# Fitting a minibinder to a DUF3791 protein

Oily side chains gain from being covered, while polar ones pay a price if they lose water without finding a new partner. A site that mixes the two asks a binder to manage both at once. Here the site belongs to a DUF3791 domain-containing protein from Bacteroides cellulosilyticus, and the binder is a helical miniprotein of 83 residues.

Target sequence: MDGRFFPHHFFIKPLISFIFVLLKGGINNMNLNYPIEDKVEFLIACVAEFAKAHSLNKKQAFNYIERYKGLDFIKKHYGVEHTFSFRDVVQHITDYCHRQGGALML

Starting binder: PPRPSAEELFPIVLRMDREVRRALAQGIVNVALLGLDEERVYESLRRRFAKVDPEKRELALRFFRRVIEEYGEEVARELKRAA

Folding the sequences together gives this model.
């Protein structure tokens, strides 16, 4: 056994475990078999919480999120994002929309 | 060496607050698996860590970059396999 060097694949297992533990199976939830109704409910909740965090009404929040690609972010990452608190999710959406040119920040 | 690897930074990151560690894990998935732009995710993390101790913030952000640079493709493969 010549284990004097750690090949990077020894690090990959602890790294993957780090990701899974912190995301609480959000990676497993990237399976696209989630019902559309659950995704829509999550999207509606994200918009409502975003509105509250930024002192917007829901219509304003939806239009902002849509304009800055945040709906695409939510839909693409549903499996992971629904395992976070809404506070974390709203921060993620805010940061993503800001990257797309939006002015709102937390 | 002046630029620590992901492996060298990992023990330091493990001692950071759970919210920092979770944000790093999400950022890595967003880039490595979901294909989001690394620079955009980096700047999002930087803002999120604005109130984190500056030395910890720097180390966390370096860890993010090192993981993507050194392990991005392998992380993507392992996450797909586990999903």
């Amino acid at each position: 056994m010549d284990g004097r060097f750690f090949p990077h694949h020894f690090f990959i297992k602890p790294l993957i475990s780090f990701i899974f533990v912190l995301l609480k199976g959000g990676i497993n939830n990237m399976n696209l078999n989630y019902p559309i109704e659950d995704k829509v409910e999550f999207l509606i909740a994200c918009v409502a919480e975003f509105a509250k965090a930024h002192s917007l009404n829901k219509k304003q929040a939806f239009n902002y999120i849509e304009r800055y690609k945040g709906l695409d972010f939510i839909k693409k990452h549903y499996g992971v994002e629904h395992t976070f608190s809404f506070r974390d999710v709203v921060q993620h959406i805010t940061d993503y929309c800001h990257r797309q040119g939006g002015a709102l920040m937390l | 060496p002046p630029r620590p690897s992901a492996e060298e930074l990992f023990p330091i990151v493990l001692r950071m607050d759970r919210e920092v560690r979770r944000a790093l894990a999400q950022g890595i998935v967003n880039v490595a698996l979901l294909g989001l732009d690394e620079e955009r995710v980096y700047e999002s993390l930087r803002r999120r860590f604005a109130k984190v101790d500056p030395e910890k913030r720097e180390l966390a952000l370096r860890f993010f970059r090192r993981v993507i640079e050194e392990y991005g493709e392998e992380v993507a493969r392992e996450l797909k396999r586990a999903a």

Every structure and outcome below is computed, and none has been tested in the laboratory. Each trial makes one or more substitutions in the running best, which begins as the starting binder.

## Along the binder's helices

The binder's E43 lies in helix 3 and has no assignable contacts, because the starting design has no reliable placement on the target. Does the E43D variant hold on more tightly? Seemingly not; its predicted grip stays similar. Aspartate keeps the negative charge on a shorter side chain, the placement remains uncertain, and the substitution is dropped.

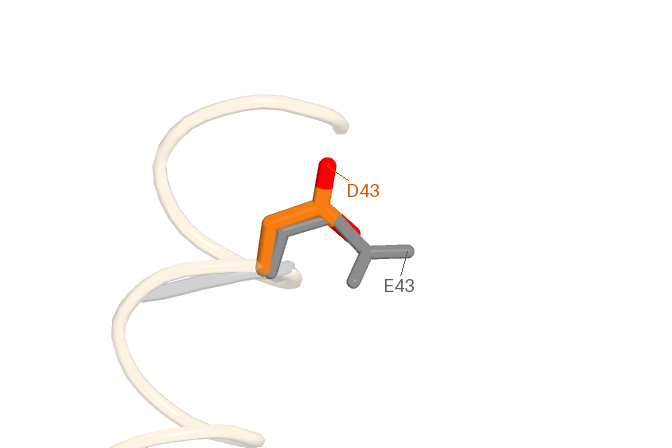
E43D, with the old binder laid onto the new pose, shows the old side chain in gray and the new in orange, with no target residue (blue in close-ups) near enough to draw. Dashes in these pictures mark polar contacts in a single prediction; some don't hold up in repeat predictions, and the text doesn't count them.

Does R47S, at another helix 3 position with no known partner, raise, lower or preserve binding? It is predicted to preserve it. Trading a long, positive side chain for a small hydroxyl group leaves the binder without a settled position, and R47 stays.

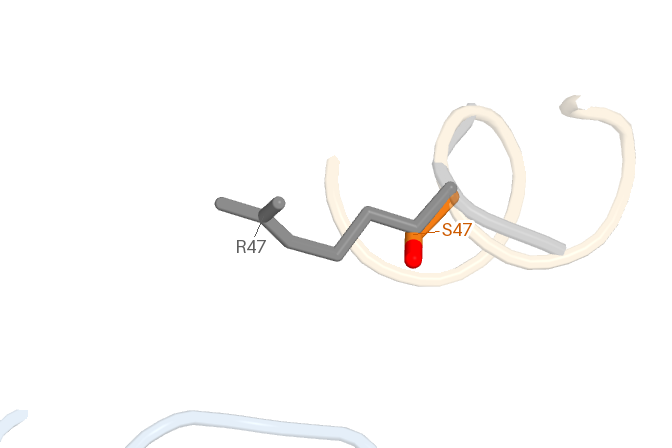
R47S, with the old binder laid onto the new pose and no target residue near enough to draw.

Is R21I+Q26R+A83E bad news for binding? It alters two helix 2 residues and the binder's tail, none with dependable contacts. Yes, the prediction is worse. The variant cannot be placed reliably either, so contacts offer no explanation, and the starting design remains the running best.

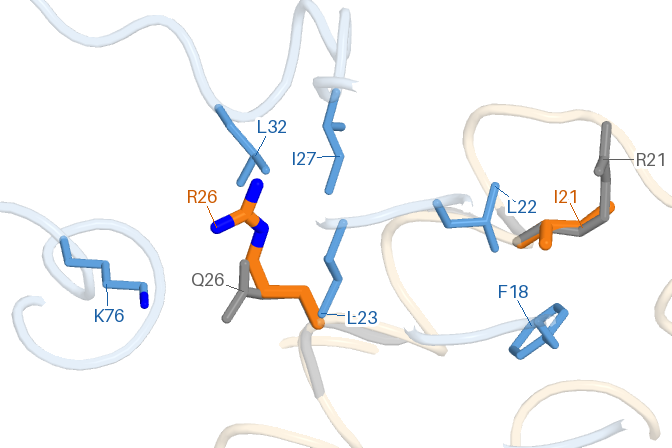
R21I and Q26R, with the old binder laid onto the new pose, near target F18, L22, L23, I27, L32 and K76.

Were the binder to carry S44A, removing a helix 3 hydroxyl with no established partner, how would it fare? Its predicted binding is on par with the running best. Alanine generally suits a helix, but no clear docking arrangement emerges, and S44 is retained.

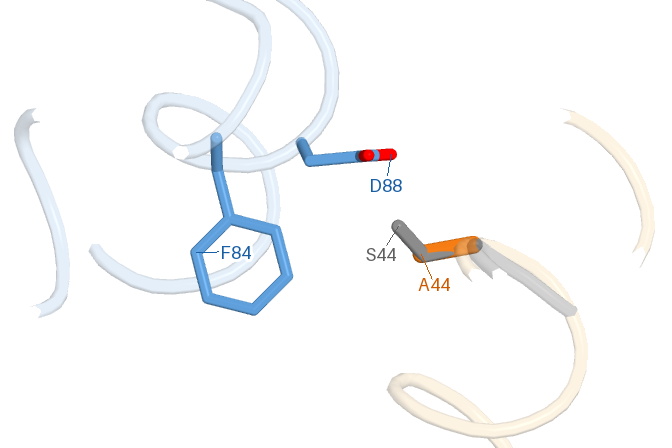
S44A, with the old binder laid onto the new pose, near target F84 and D88.

Does F10W+V13S, at two helix 1 positions whose contacts are undefined, tighten the hold on the target? Seemingly not; the modelled grip loosens and the placement stays doubtful. The larger ring or the loss of a nonpolar valine could be responsible, and neither substitution is kept.

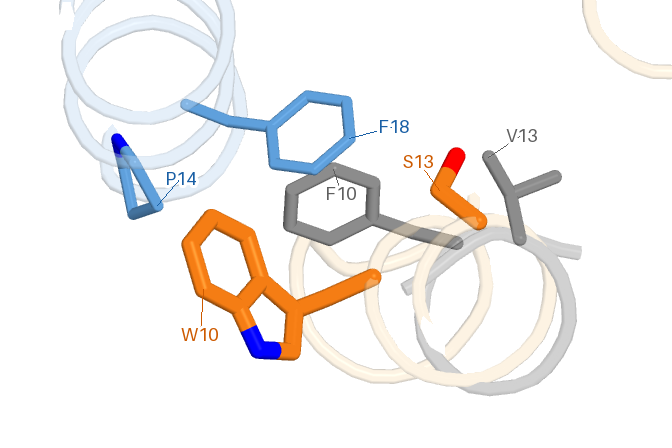
F10W and V13S, with the old binder laid onto the new pose, near target P14 and F18.

Does E7Q+R18Y+N30L raise, lower or preserve binding? E7 sits in helix 1 and the others in helix 2, all without known partners. The combination raises predicted binding and becomes the running best. The binder now takes up a defined position, with Q7 against target F11, Y18 against target L22 and L30 against target F73. Removing two charges and adding nonpolar surface plausibly suits these oily partners, although no single substitution can take the credit.

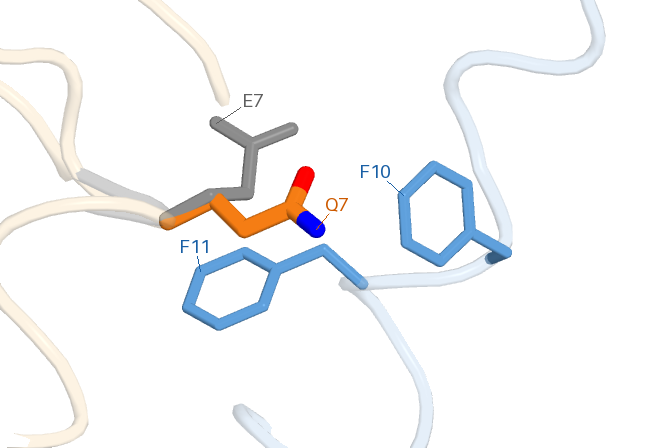
E7Q, with the old binder laid onto the new pose, near target F10 and F11.

## Around the target's nonpolar helix

The binder's V75, in helix 4, rests against target L15 and I16. Is V75G bad news for binding? Yes, predicted binding falls sharply, and the defined placement is lost. Glycine has no side chain to cover those residues and tends to destabilize helices, so both packing and helix shape may suffer. V75 stays.

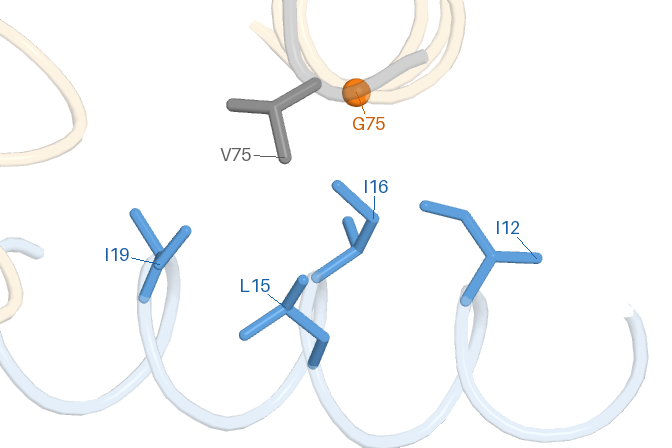
V75G beside target I12, L15, I16 and I19.

On helix 2, the binder's R21 lies along target F18 and L22. On helix 4, Y71 covers target F11 and L15, and L79 meets target I16 and F20. How would R21L+Y71V+L79Y fare? It is expected to bind less well than the running best and is set aside. Its position on the target becomes uncertain. Shrinking residue 71 could leave a gap and enlarging residue 79 could cause crowding, but the three effects cannot be separated.

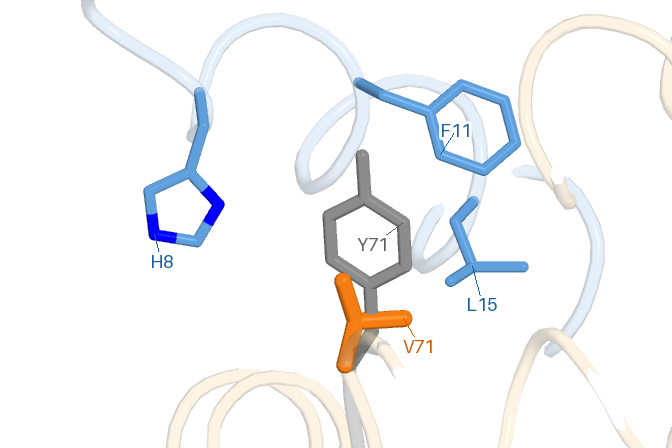
Y71V, with the variant laid onto the earlier design's pose, near target H8, F11 and L15.

The binder's F63, also in helix 4, touches target F18. Does the F63Y variant hold on more tightly? Seemingly not; its computed grip loosens, and it no longer docks reliably. The only addition is a hydroxyl, which may lack room or a hydrogen-bond partner in nonpolar surroundings. Phenylalanine is retained.

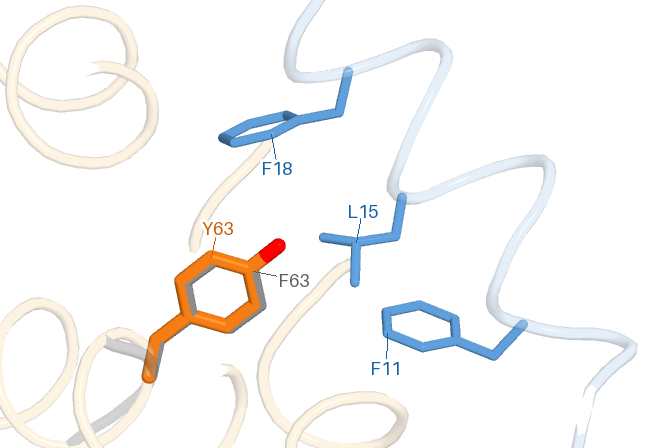
F63Y, with the variant laid onto the earlier design's pose, near target F11, L15 and F18.

The binder's F10 nestles among target F11, P14 and F18, while its loop residue L36 meets target H92, D95 and Y96. Its E74, in helix 4, hydrogen-bonds to target H8 and touches I12. What does F10L+L36A+E74D do to binding? It lowers predicted binding greatly and leaves no trustworthy placement. All three side chains become smaller, so lost reach is a reasonable explanation, though each one's share is unknown. None is carried forward.

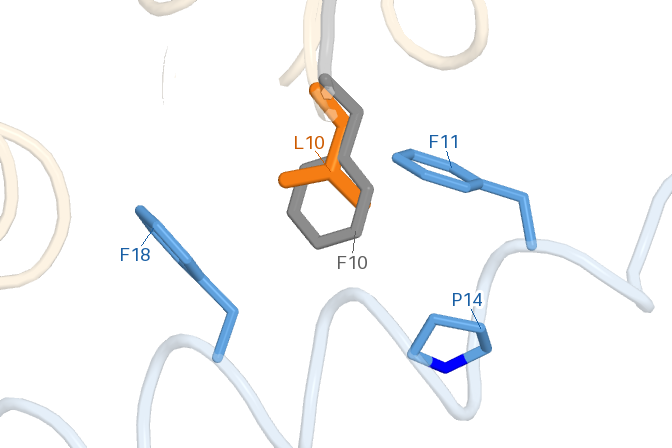
F10L, with the variant laid onto the earlier design's pose, near target F11, P14 and F18.

## Helices 3 and 4

The binder's R48, in helix 3, hydrogen-bonds to the backbone and side chain of target T83 and leans on T83 and F84. Is R48A bad news for binding? No, the prediction improves greatly, and this variant becomes the running best. A48 touches only target F84. Perhaps the hydrogen bonds do not repay the cost of immobilizing and partly dehydrating arginine in this design, but the contacts alone do not explain the gain.

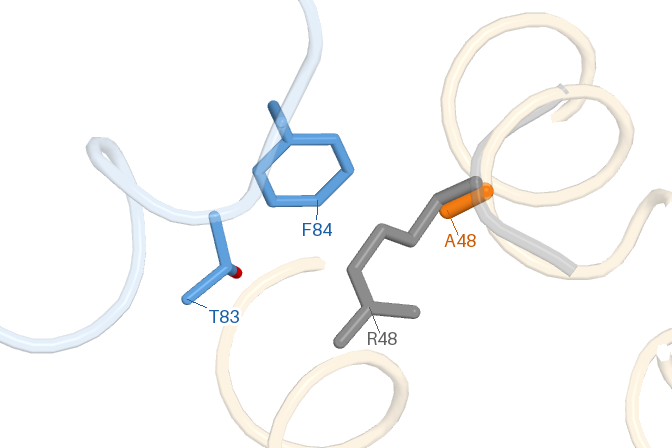
R48A beside target T83 and F84.

The binder's Y71 now hydrogen-bonds to target H8 and lies against H8, F11 and L15. Were the binder to carry Y71L, how would it fare? Its predicted binding is far worse, so tyrosine stays. L71 reaches only target F11. Elsewhere, binder F63 loses target F18 and binder V75 loses target L15, although binder A25 gains F18. The broad ring and its hydroxyl probably help seat the whole of helix 4.

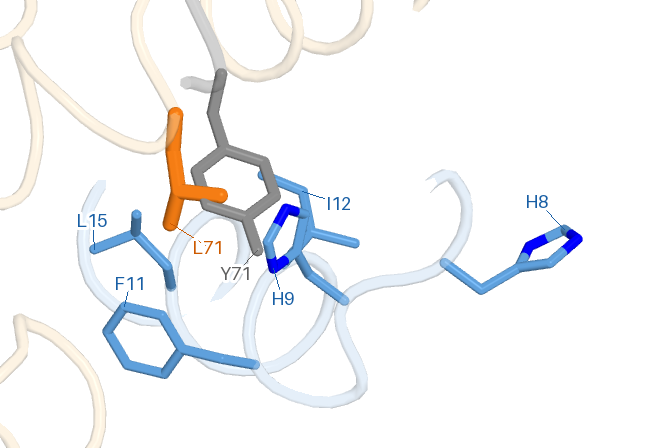
Y71L beside target H8, H9, F11, I12 and L15.

The binder's I68, in the same helix, makes no lasting contact with the target. Does I68M raise, lower or preserve binding? It raises predicted binding by a large margin and joins the running best. M68 has no consistent target partner either, but binder I28 now meets target I19. Flexible, unbranched methionine may adjust how the binder's helices fit together, an indirect effect that the contacts cannot confirm.

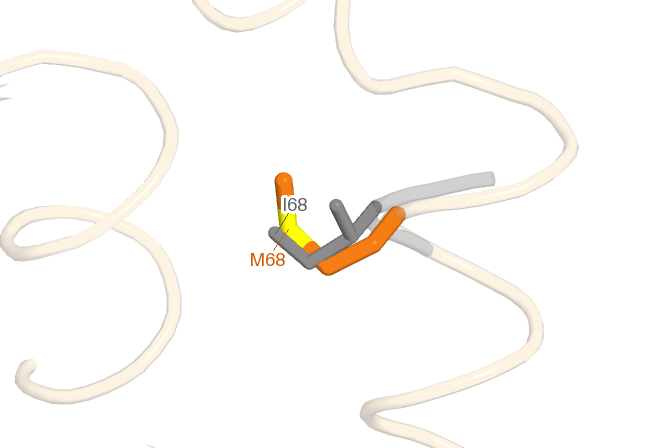
I68M, with no target residue near enough to draw.

## Helix 2 and the adjoining loop

The binder's R21 still lies along target F18 and L22, and its L36 against target H92, D95 and Y96. Does R21M+L36N tighten the hold? Seemingly not; the modelled grip loosens greatly, and the pair is discarded. M21 keeps both partners. N36 hydrogen-bonds to the backbone of target H92 and touches D95 but gives up Y96, and the backbone of binder G35 loses its hydrogen bond to target R99. A poorly seated loop is a plausible cause, though removing arginine may matter too.

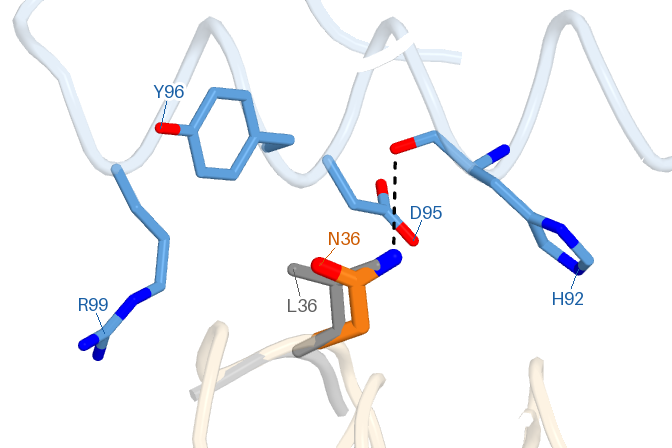
L36N beside target H92, D95, Y96 and R99.

Does R21F alone, replacing that same arginine beside target F18 and L22, raise, lower or preserve binding? It lowers predicted binding steeply, and R21 stays. F21 touches the same partners, but binder V13 and F63 both lose target F18, and binder Y71 trades target L15 for I12. New contacts from binder A6 to target F11 and binder F10 to target L15 do not compensate. The rigid ring may disturb neighbouring packing. Since isoleucine, leucine and methionine here also appear in losing combinations, arginine's long stem with a water-friendly tip may be what suits this position.

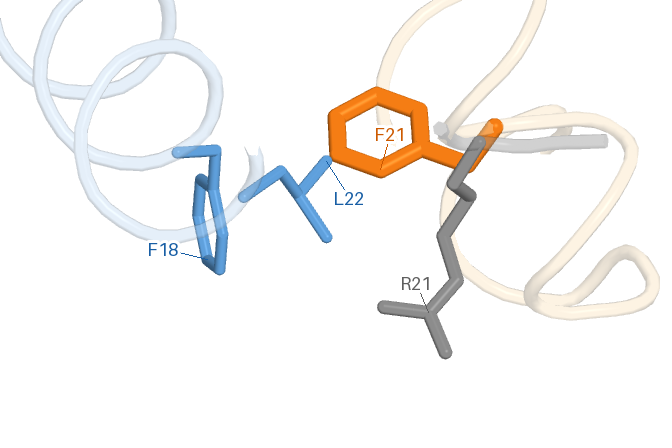
R21F beside target F18 and L22.

The binder's L34, at the end of helix 2, touches target F73, H77 and Y96, and its backbone hydrogen-bonds to target R99. Binder A48 rests on target F84. Is L34H+A48R bad news for binding? No, predicted binding improves, and both substitutions are kept. H34 retains target F73 and Y96 and hydrogen-bonds to H77, though the bond to R99 is gone. R48 regains its hydrogen bonds to target T83 and its packing against T83 and F84. Binder Q26 now meets target H77, and binder S44 meets target H92. Histidine may suit this patch by offering both a flat ring and a polar partner. The earlier gain from removing R48 makes it tempting to credit H34, but neither substitution is isolated in this design.

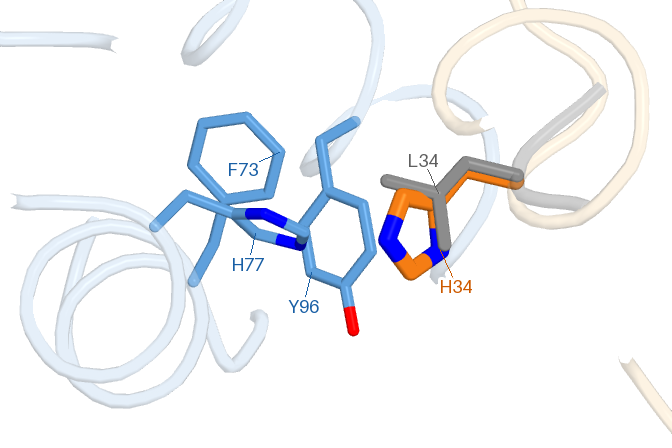
L34H beside target F73, H77 and Y96.

## The whole interface

The overall best design carries E7Q+R18Y+N30L+L34H+I68M, with position 48 back at its original arginine. It is predicted to bind far better than the start, and its interface is modelled with confidence.

Final binder: PPRPSAQELFPIVLRMDYEVRRALAQGIVLVALHGLDEERVYESLRRRFAKVDPEKRELALRFFRRVMEEYGEEVARELKRAA

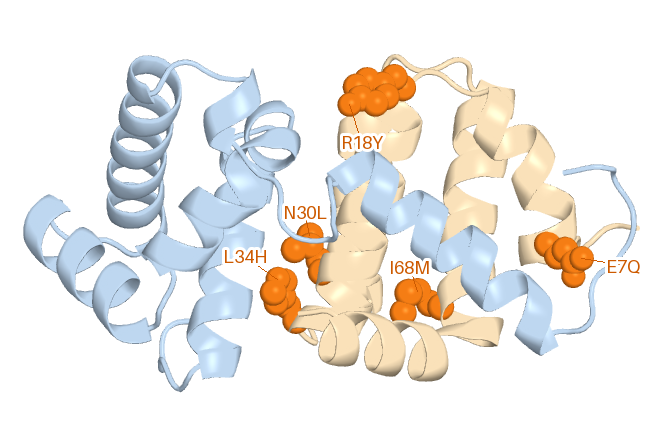
The whole final complex, with the target in pale blue, the binder in pale orange and side chains that differ from the start as orange spheres.

The predictions favor a binder that covers the target's nonpolar helix, from F11 to L23, with closely fitting side chains. The clearest cases are tyrosine at binder position 71, valine at 75, phenylalanine at 63 and arginine at 21. Methionine at 68 appears to help indirectly. Support for binder Q7, F10, Y18 and E74 comes only from combined substitutions.

At the target patch formed by F73, H77, H92 and Y96, the predictions favor leucines at binder positions 30 and 36 and a hydrogen-bonding ring at 34, again on combined evidence. Position 48 is less settled, since alanine and arginine each appear in an improved design.

The predictions argue against shrinking binder residues 71 or 75, adding a hydroxyl at 63, or replacing R21 with an oily side chain merely because its partners are oily. They favor nonpolar surface that fits the target's shape, with polar groups placed where they can reach a partner or water.